# Designing a minibinder for a Mycetocola DUF2017 protein

A lone tryptophan, the only one in the target sequence, marks a largely helical site on this DUF2017 family protein from Mycetocola. The site mixes hydrophobic side chains with acidic ones, and its partner here is a 78-residue minibinder.

Target sequence: MSVSIGAVHLDQNGFTLLLEEHERAILSDLAVQLIEVLEDPTDPVSERLYPDAYPEDAEASAEFRRLTRGDLDDARIHGARLLADTIPADPAPALSRADAETVMRALGDLRQVLAERLSITTQTPEADPEEPLTGLYDWLGYIQESLVLALVRGDEESGRLAKS

Starting binder: MRSSERKRLFSPDSIIEMAASLLESLKGLDIEDFSRNPGSKYFMKFLKQLYDYLEDNPDDEESREIYEELKEVLERFE

Predicted starting complex, target first:
């Protein structure tokens, strides 16, 4: 049995992104840029990706971040690389459930970077070059929502089979 | 150090490069197929926002080329 949910096709082989050539081109570019952002320790997006673990204790939050950031950065870069590798493949690969979750999280990371840029942008004059990002932000949200719904559907199918 | 040579995610230069890359992929696209894609409204929003940005901002030769290509693409897709 197979079903398509927004931008995702789900069948017995897994989760496949149904993206056109122009969609794959821009998403691949975004994924590569995400890797570059994550490799730059001075990028201001860090505050969005690593919020204070202890909001009432700045020193504890800084220490928590210092101890955990290396591993968290590695996990985010891994997800961005999976996304970057998946997008150009032809034919598009069917992703395992674990890989689909990883791609979903990478899309979330991209949306956090865009949200950071939009927040800075909304505080500046009208001629802000990052205004076009709202279309990209919404598009990434559409793909992410498609993955969420497909993952839920896959879990429902697995639960149905386990009951029988 | 060469960090000054790296582009920030969605800097003006990155946005212009993204638009140029997208326009190349759109040149061979059938309008009927593009219109059927549920994601097309988001790309049209992005392209229209970028077109408006380039219309309102200082000209240079590279920006004018991309602006004219955006105009042609947007006229194809209405």
């Amino acid at each position: 049995m197979s079903v398509s949910i927004g931008a995702v096709h789900l069948d017995q082989n897994g989760f496949t992104l149904l993206l056109e050539e122009h969609e794959r081109a821009i998403l691949s570019d975004l994924a590569v840029q995400l890797i570059e952002v994550l490799e730059d320790p001075t990028d201001p997006v860090s505050e969005r990706l690593y919020p204070d673990a202890y909001p009432e204790d700045a020193e504890a939050s800084a220490e928590f971040r210092r101890l955990t950031r290396g591993d968290l950065d590695d996990a985010r870069i891994h997800g961005a690389r999976l996304l970057a590798d998946t997008i150009p493949a032809d034919p598009a690969p069917a992703l395992s459930r674990a890989d689909a979750e990883t791609v979903m999280r990478a899309l979330g990371d991209l949306r956090q970077v865009l949200a950071e840029r939009l927040s800075i942008t909304t505080q500046t004059p009208e001629a802000d070059p990052e205004e076009p990002l709202t279309g990209l932000y919404d598009w990434l949200g559409y793909i992410q929502e498609s993955l969420v719904l497909a993952l839920v559907r896959g879990d429902e199918e697995s639960g149905r089979l386990a009951k029988s | 150090m060469r960090s000054s040579e790296r582009k920030r995610l969605f800097s003006p230069d990155s946005i212009i490069e993204m638009a140029a890359s997208l326009l190349e992929s759109l040149k061979g696209l059938d309008i009927e197929d593009f219109s059927r894609n549920p994601g097309s409204k988001y790309f049209m929003k992005f392209l229209k926002q970028l077109y408006d940005y380039l219309e309102d901002n200082p000209d240079d030769e590279e920006s004018r080329e991309i602006y004219e290509e955006l105009k042609e693409v947007l006229e194809r897709f209405e």

Every structure and outcome below is a prediction, with no measured affinity behind it. The binder initially meets the target mainly through helices 1 and 3 and the loop preceding each. Each candidate makes substitutions in the binder, starting from the best design so far, and is compared with that design.

1. What does R8->S/P38->A/L50->F do? It is predicted to be strongly deleterious. In the loops, S8 removes a positive charge near target R117, but A38 only grazes target Y142, where proline rested. In helix 3, F50 still meets target P132. Lost packing, including that of binder M18 against target I26, may outweigh any charge relief.

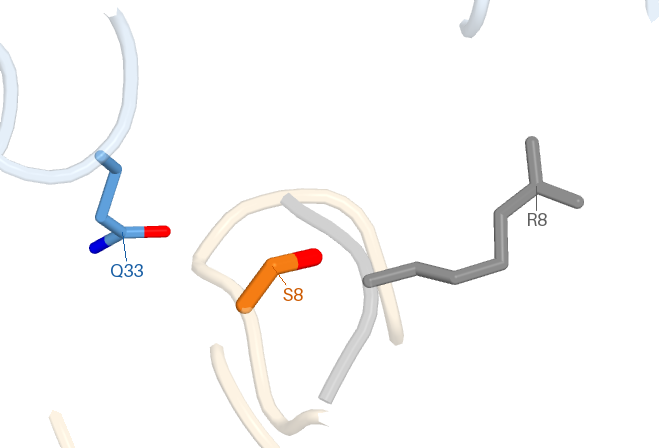
R8->S beside target Q33, with the old side chain gray, the new one orange and the target blue. Here and below, any dashes link polar atoms that lie close in one sampled model; the text follows the consensus of the predictions, so the two can differ.

2. How does F10->L/S21->K compare? It ranks about the same. Loop residue 10 keeps target L114 and gains L133, but loses L30 and its backbone hydrogen bond to Q33. On helix 1, K21 adds a salt bridge to target D29, which may offset the missing ring.

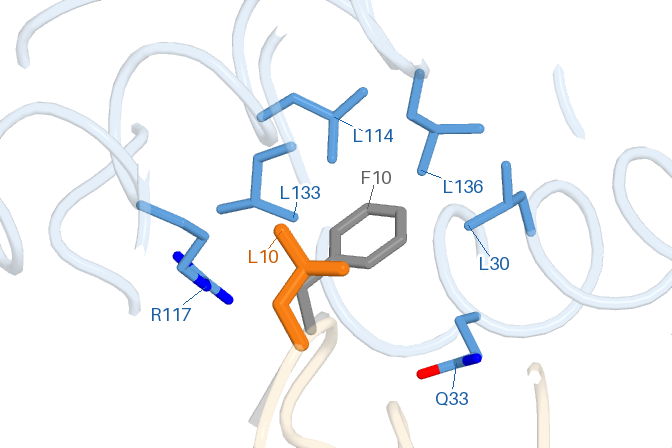
F10->L among target L30, Q33, L114 and L133.

3. What follows from the aromatic pair I15->Y/L50->F? The predicted effect is neutral. Position 15 on helix 1, previously unengaged, reaches target L133, while position 50 lets go of target P132. The gain and loss plausibly cancel.

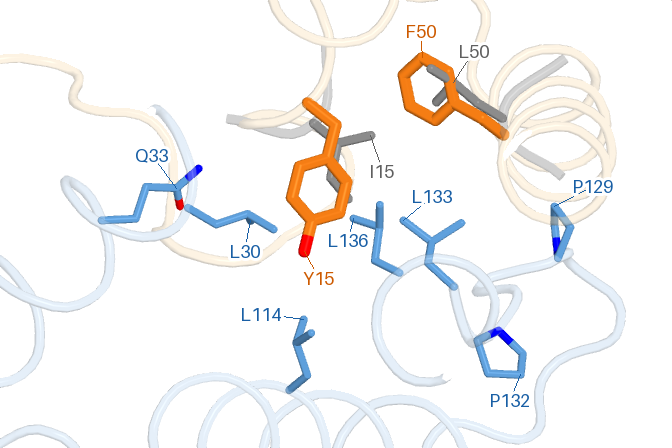
I15->Y/L50->F near target P132, L133 and L136.

4. Where does L9->M/F43->Y rank? It ranks lower. Loop residue M9 adds contacts with target L34 and V113. On helix 3, Y43 hydrogen bonds to target E23 but leaves I26. A hydroxyl may fit this partly hydrophobic spot poorly, though neither substitution is tested alone.

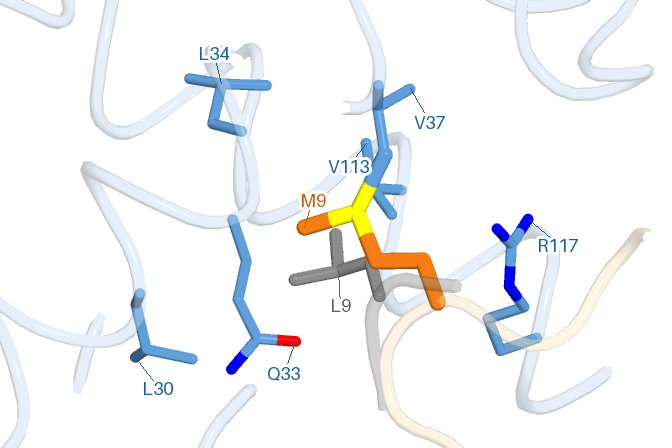
L9->M beside target Q33, L34, V37 and V113.

5. What happens with F10->I/L50->A? This candidate is expected to hurt considerably. Position 10 trades target L30 and L114 for R117 and L133, and the hydrogen bonds from binder residues 9, 10 and 14 disappear. A50 no longer reaches target P132. Isoleucine branches close to the backbone and may distort the loop more than leucine does.

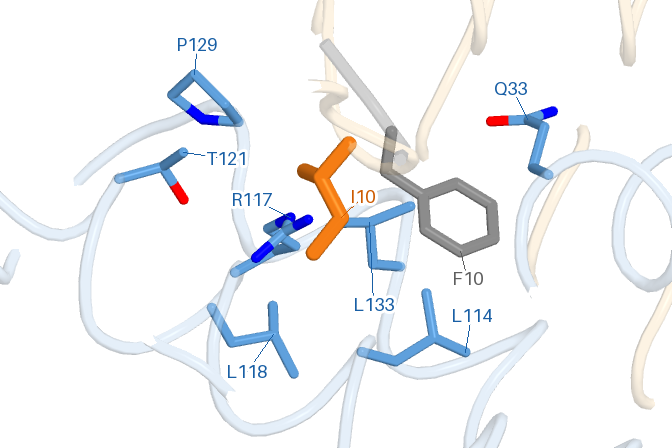
F10->I near target Q33, L114, R117 and L133.

6. How does F10->Y/L50->K fare? It ranks far lower. The binder cannot be placed reliably, so its new contacts are unknown. Both substitutions add polarity where the binder had hydrophobic contacts, with target L30 and L114 for F10 and target P132 for L50. Burying those polar groups could be costly.

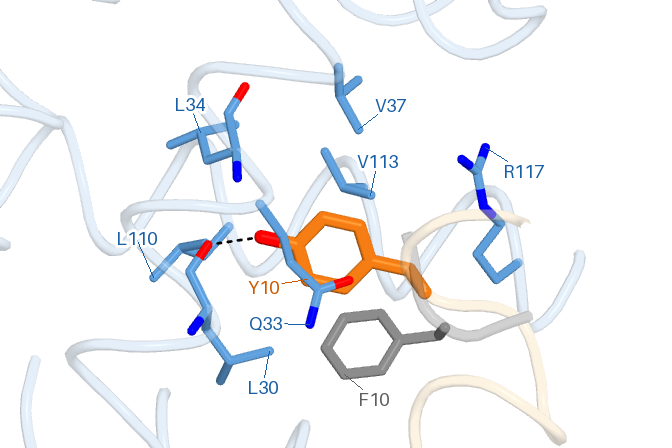
F10->Y with target L30, L34, L110 and V113.

7. What is the effect of N37->Y/Q49->H? The pair is predicted to be deleterious. Loop position 37 exchanges a hydrogen bond to target E23 for packing against L18, L19 and E20. On helix 3, H49 bonds to the backbone of target P129 instead of to T134 and G135. The rings find new partners, so contacts alone do not explain the decline.

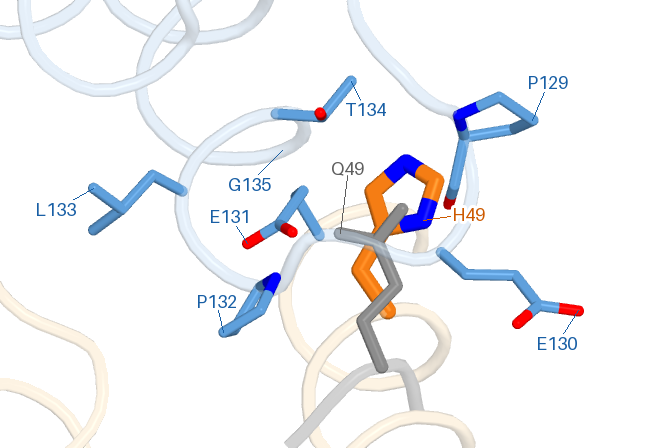
Q49->H beside target P129, P132, T134 and G135.

8. What about R8->G/S14->Y/N37->Y? It is expected to hurt. G8 makes no lasting contact, and Y37 again leaves target E23. On helix 1, Y14 moves its hydrogen bond from target Q33 to D29. Its bulk may disturb its neighbors, since binder F10 loses its bond to target Q33 and binder M18 leaves target D29 and L30.

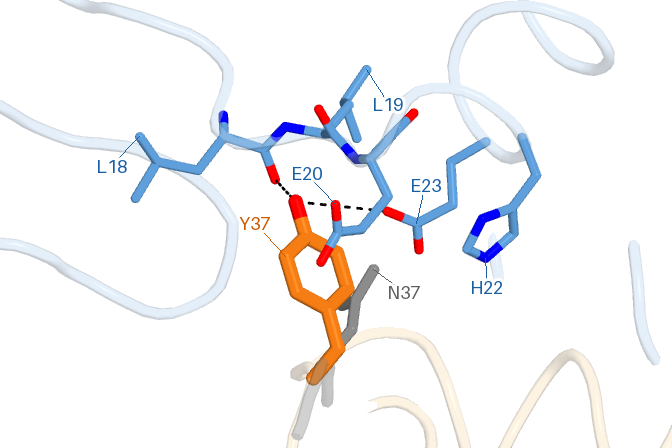
N37->Y near target L19, E20 and E23.

9. How does L26->H/F34->S change the ranking? The candidate ranks lower. Both original residues, on helices 1 and 2, lean against target H22. H26 turns to target E21, S34 disengages, and the binder shifts. These hydrophobic side chains may help position it, or support its own fold.

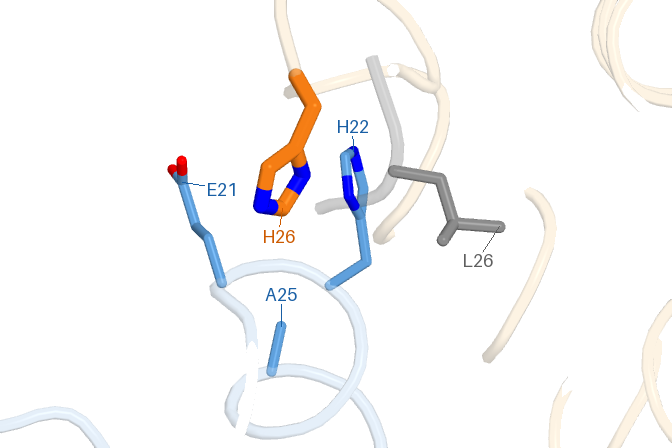
L26->H beside target E21, H22 and A25.

10. What comes of P12->L/I15->L, both on helix 1? Together they are predicted to be neutral. Position 12 has no stable partner before or after. L15 gains packing against target P132 and L133, apparently too little to improve this combination.

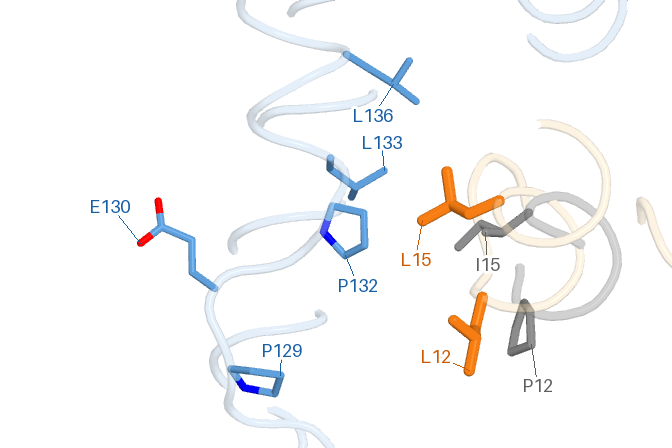
P12->L/I15->L with target P132, L133 and L136.

11. Where does S11->G/S21->A/F43->D land? It ranks much lower, and no dependable binding arrangement emerges. Neither serine had a steady partner, whereas F43 lay against target H22, E23, I26 and W139. Aspartate is the likeliest cause, since it removes a ring and puts negative charge beside a glutamate.

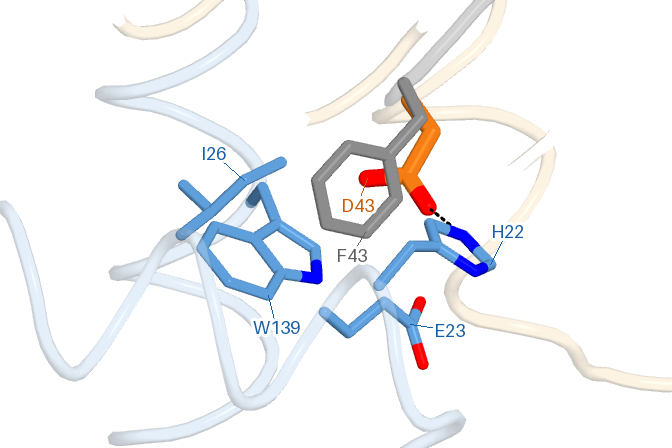
F43->D among target H22, E23, I26 and W139.

12. Does R6->S/S21->A matter? It is expected to hurt. Loop residue R6 only brushes target E36, and S6 loses even that, while position 21 stays unengaged. Elsewhere, binder M18 leaves target D29 and binder Q49 loses its bond to target T134. The cause may be indirect or electrostatic.

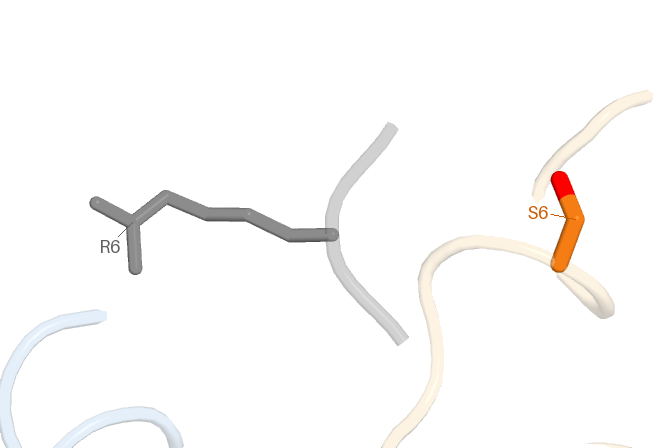
R6->S, with no target residue close enough to draw.

13. What does helix 3 make of Y42->F/F46->Q/L50->F? The set is predicted to be severely deleterious, leaving the binder's placement uncertain. Previously Y42 covered target D138, W139 and Y142, and F46 covered target P132, G135 and L136. Polar glutamine seems ill suited to the latter patch, although the other substitutions may contribute.

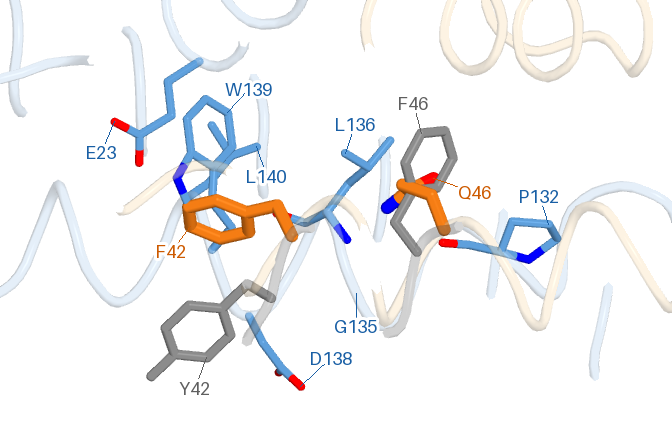
Y42->F/F46->Q near target P132, L136, D138 and W139.

14. How does I15->L/S25->A/N37->Q fare? It ranks higher, and all three substitutions carry forward. L15 reaches target L118 and L133, while A25 on helix 1 stays against target H22. Q37 replaces the bond to target E23 with one to H22 and rests against E20. The longer amide and helix-friendly alanine may both help, given that I15->L also appears in a neutral candidate.

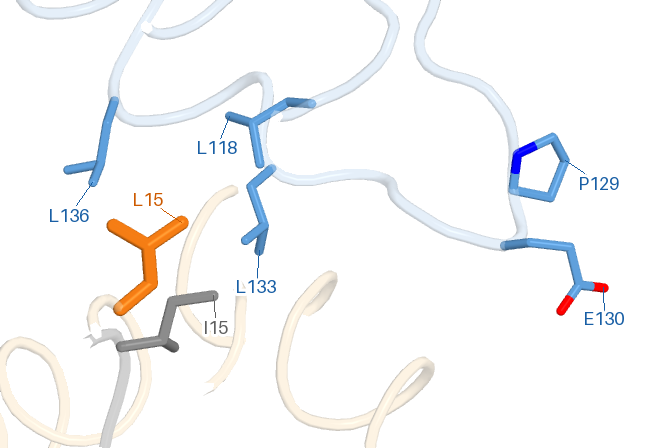
I15->L beside target L118, L133 and L136.

15. What does R6->N/R8->A do to this design? It is predicted to be deleterious. In the best design so far, R6 forms a salt bridge with target E36, which N6 loses. Position 8 has no steady partner either way. Removing positive charge near an acidic site could explain both this result and that of R6->S/S21->A.

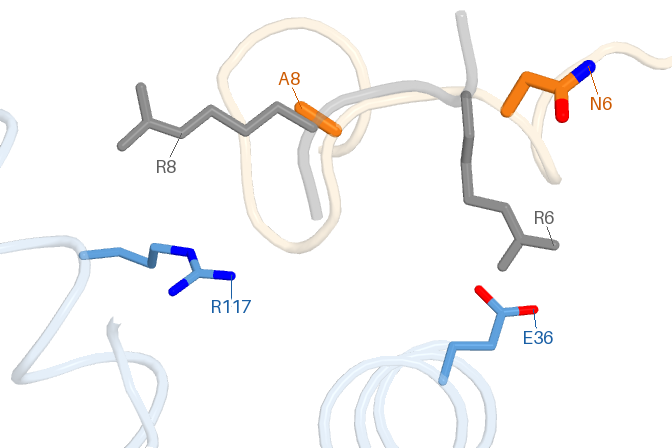
R6->N/R8->A near target E36 and R117.

16. What results from E17->R/P38->R? The pair is predicted to be beneficial and is kept. Position 17 on helix 1, previously unengaged, forms a salt bridge with target D29. R38 retains target Y142, reaches A7 and L18, and hydrogen bonds to the backbone of G6. Complementary charge and longer reach are both plausible contributors.

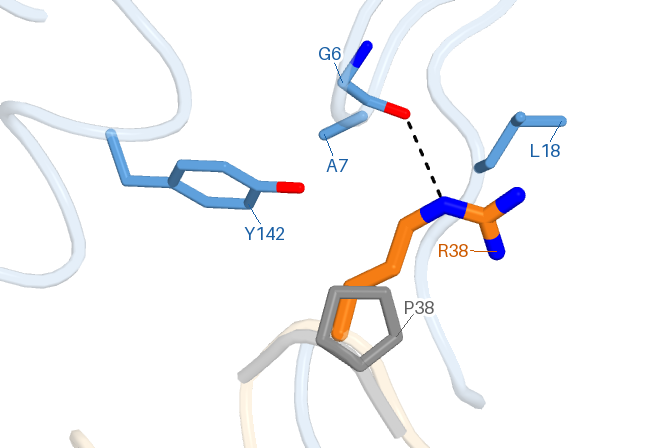
P38->R among target G6, A7, L18 and Y142.

17. How does L9->P/Q49->A compare? It is expected to help, and both substitutions stay. P9 keeps target Q33 and V37 but drops E36. A49 gives up hydrogen bonds to target E131, T134 and G135 while still touching P132. Meanwhile, binder F10 gains target L34 and L110. Proline may shape the loop to seat that ring better, and alanine may stabilize helix 3.

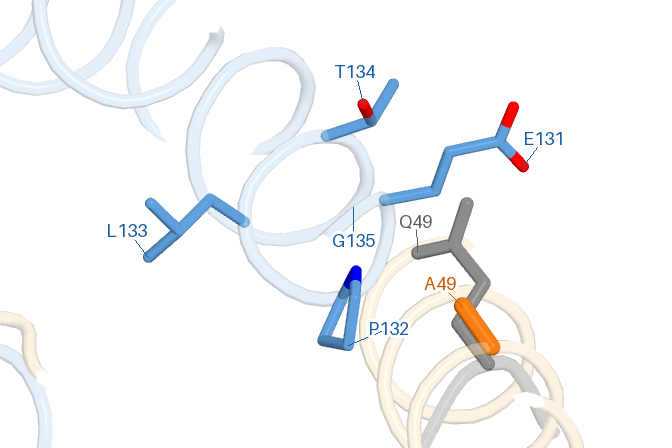
Q49->A beside target E131, P132, T134 and G135.

The best design overall is candidate 17, which carries L9->P/I15->L/E17->R/S25->A/N37->Q/P38->R/Q49->A. It ranks far higher than the start, and its interface is predicted with confidence.

Final binder: MRSSERKRPFSPDSLIRMAASLLEALKGLDIEDFSRQRGSKYFMKFLKALYDYLEDNPDDEESREIYEELKEVLERFE

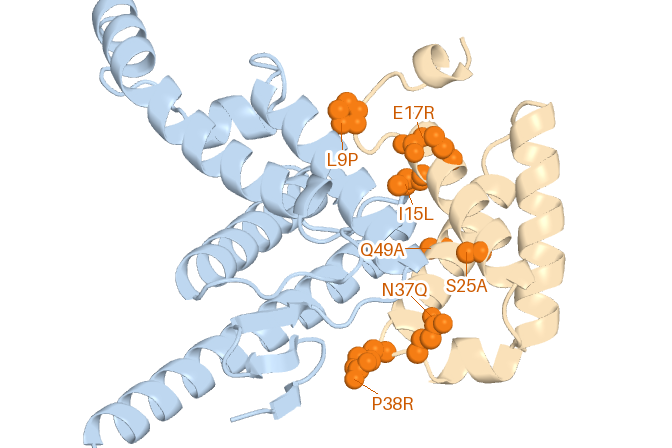
The final complex, with the target pale blue, the binder pale orange and the substituted side chains as orange spheres.

For this target, the predictions favor an interface built on aromatic side chains. Binder F10 sits among target L30, L34, L110 and L114, binder Y42 and F43 meet target W139, and binder F46 covers target P132 and L136. Smaller nonpolar residues complete the packing: proline at binder position 9, leucine at 15 and 50, methionine at 18, and alanine at 25 and 49.

Around them, the favored binder has serine at 14 for target Q33, arginine at 17 for target D29, glutamine at 37 for target H22, and arginine at 38 reaching target G6 and Y142. It also keeps arginine at 6.

Because the substitutions come in groups, individual preferences remain inferences. With that limit, the predictions favor avoiding added polarity at binder positions 10, 26, 34, 43, 46 and 50, isoleucine at 10, alanine at 38 and 50, and bulky rings at 14, 37 and 49.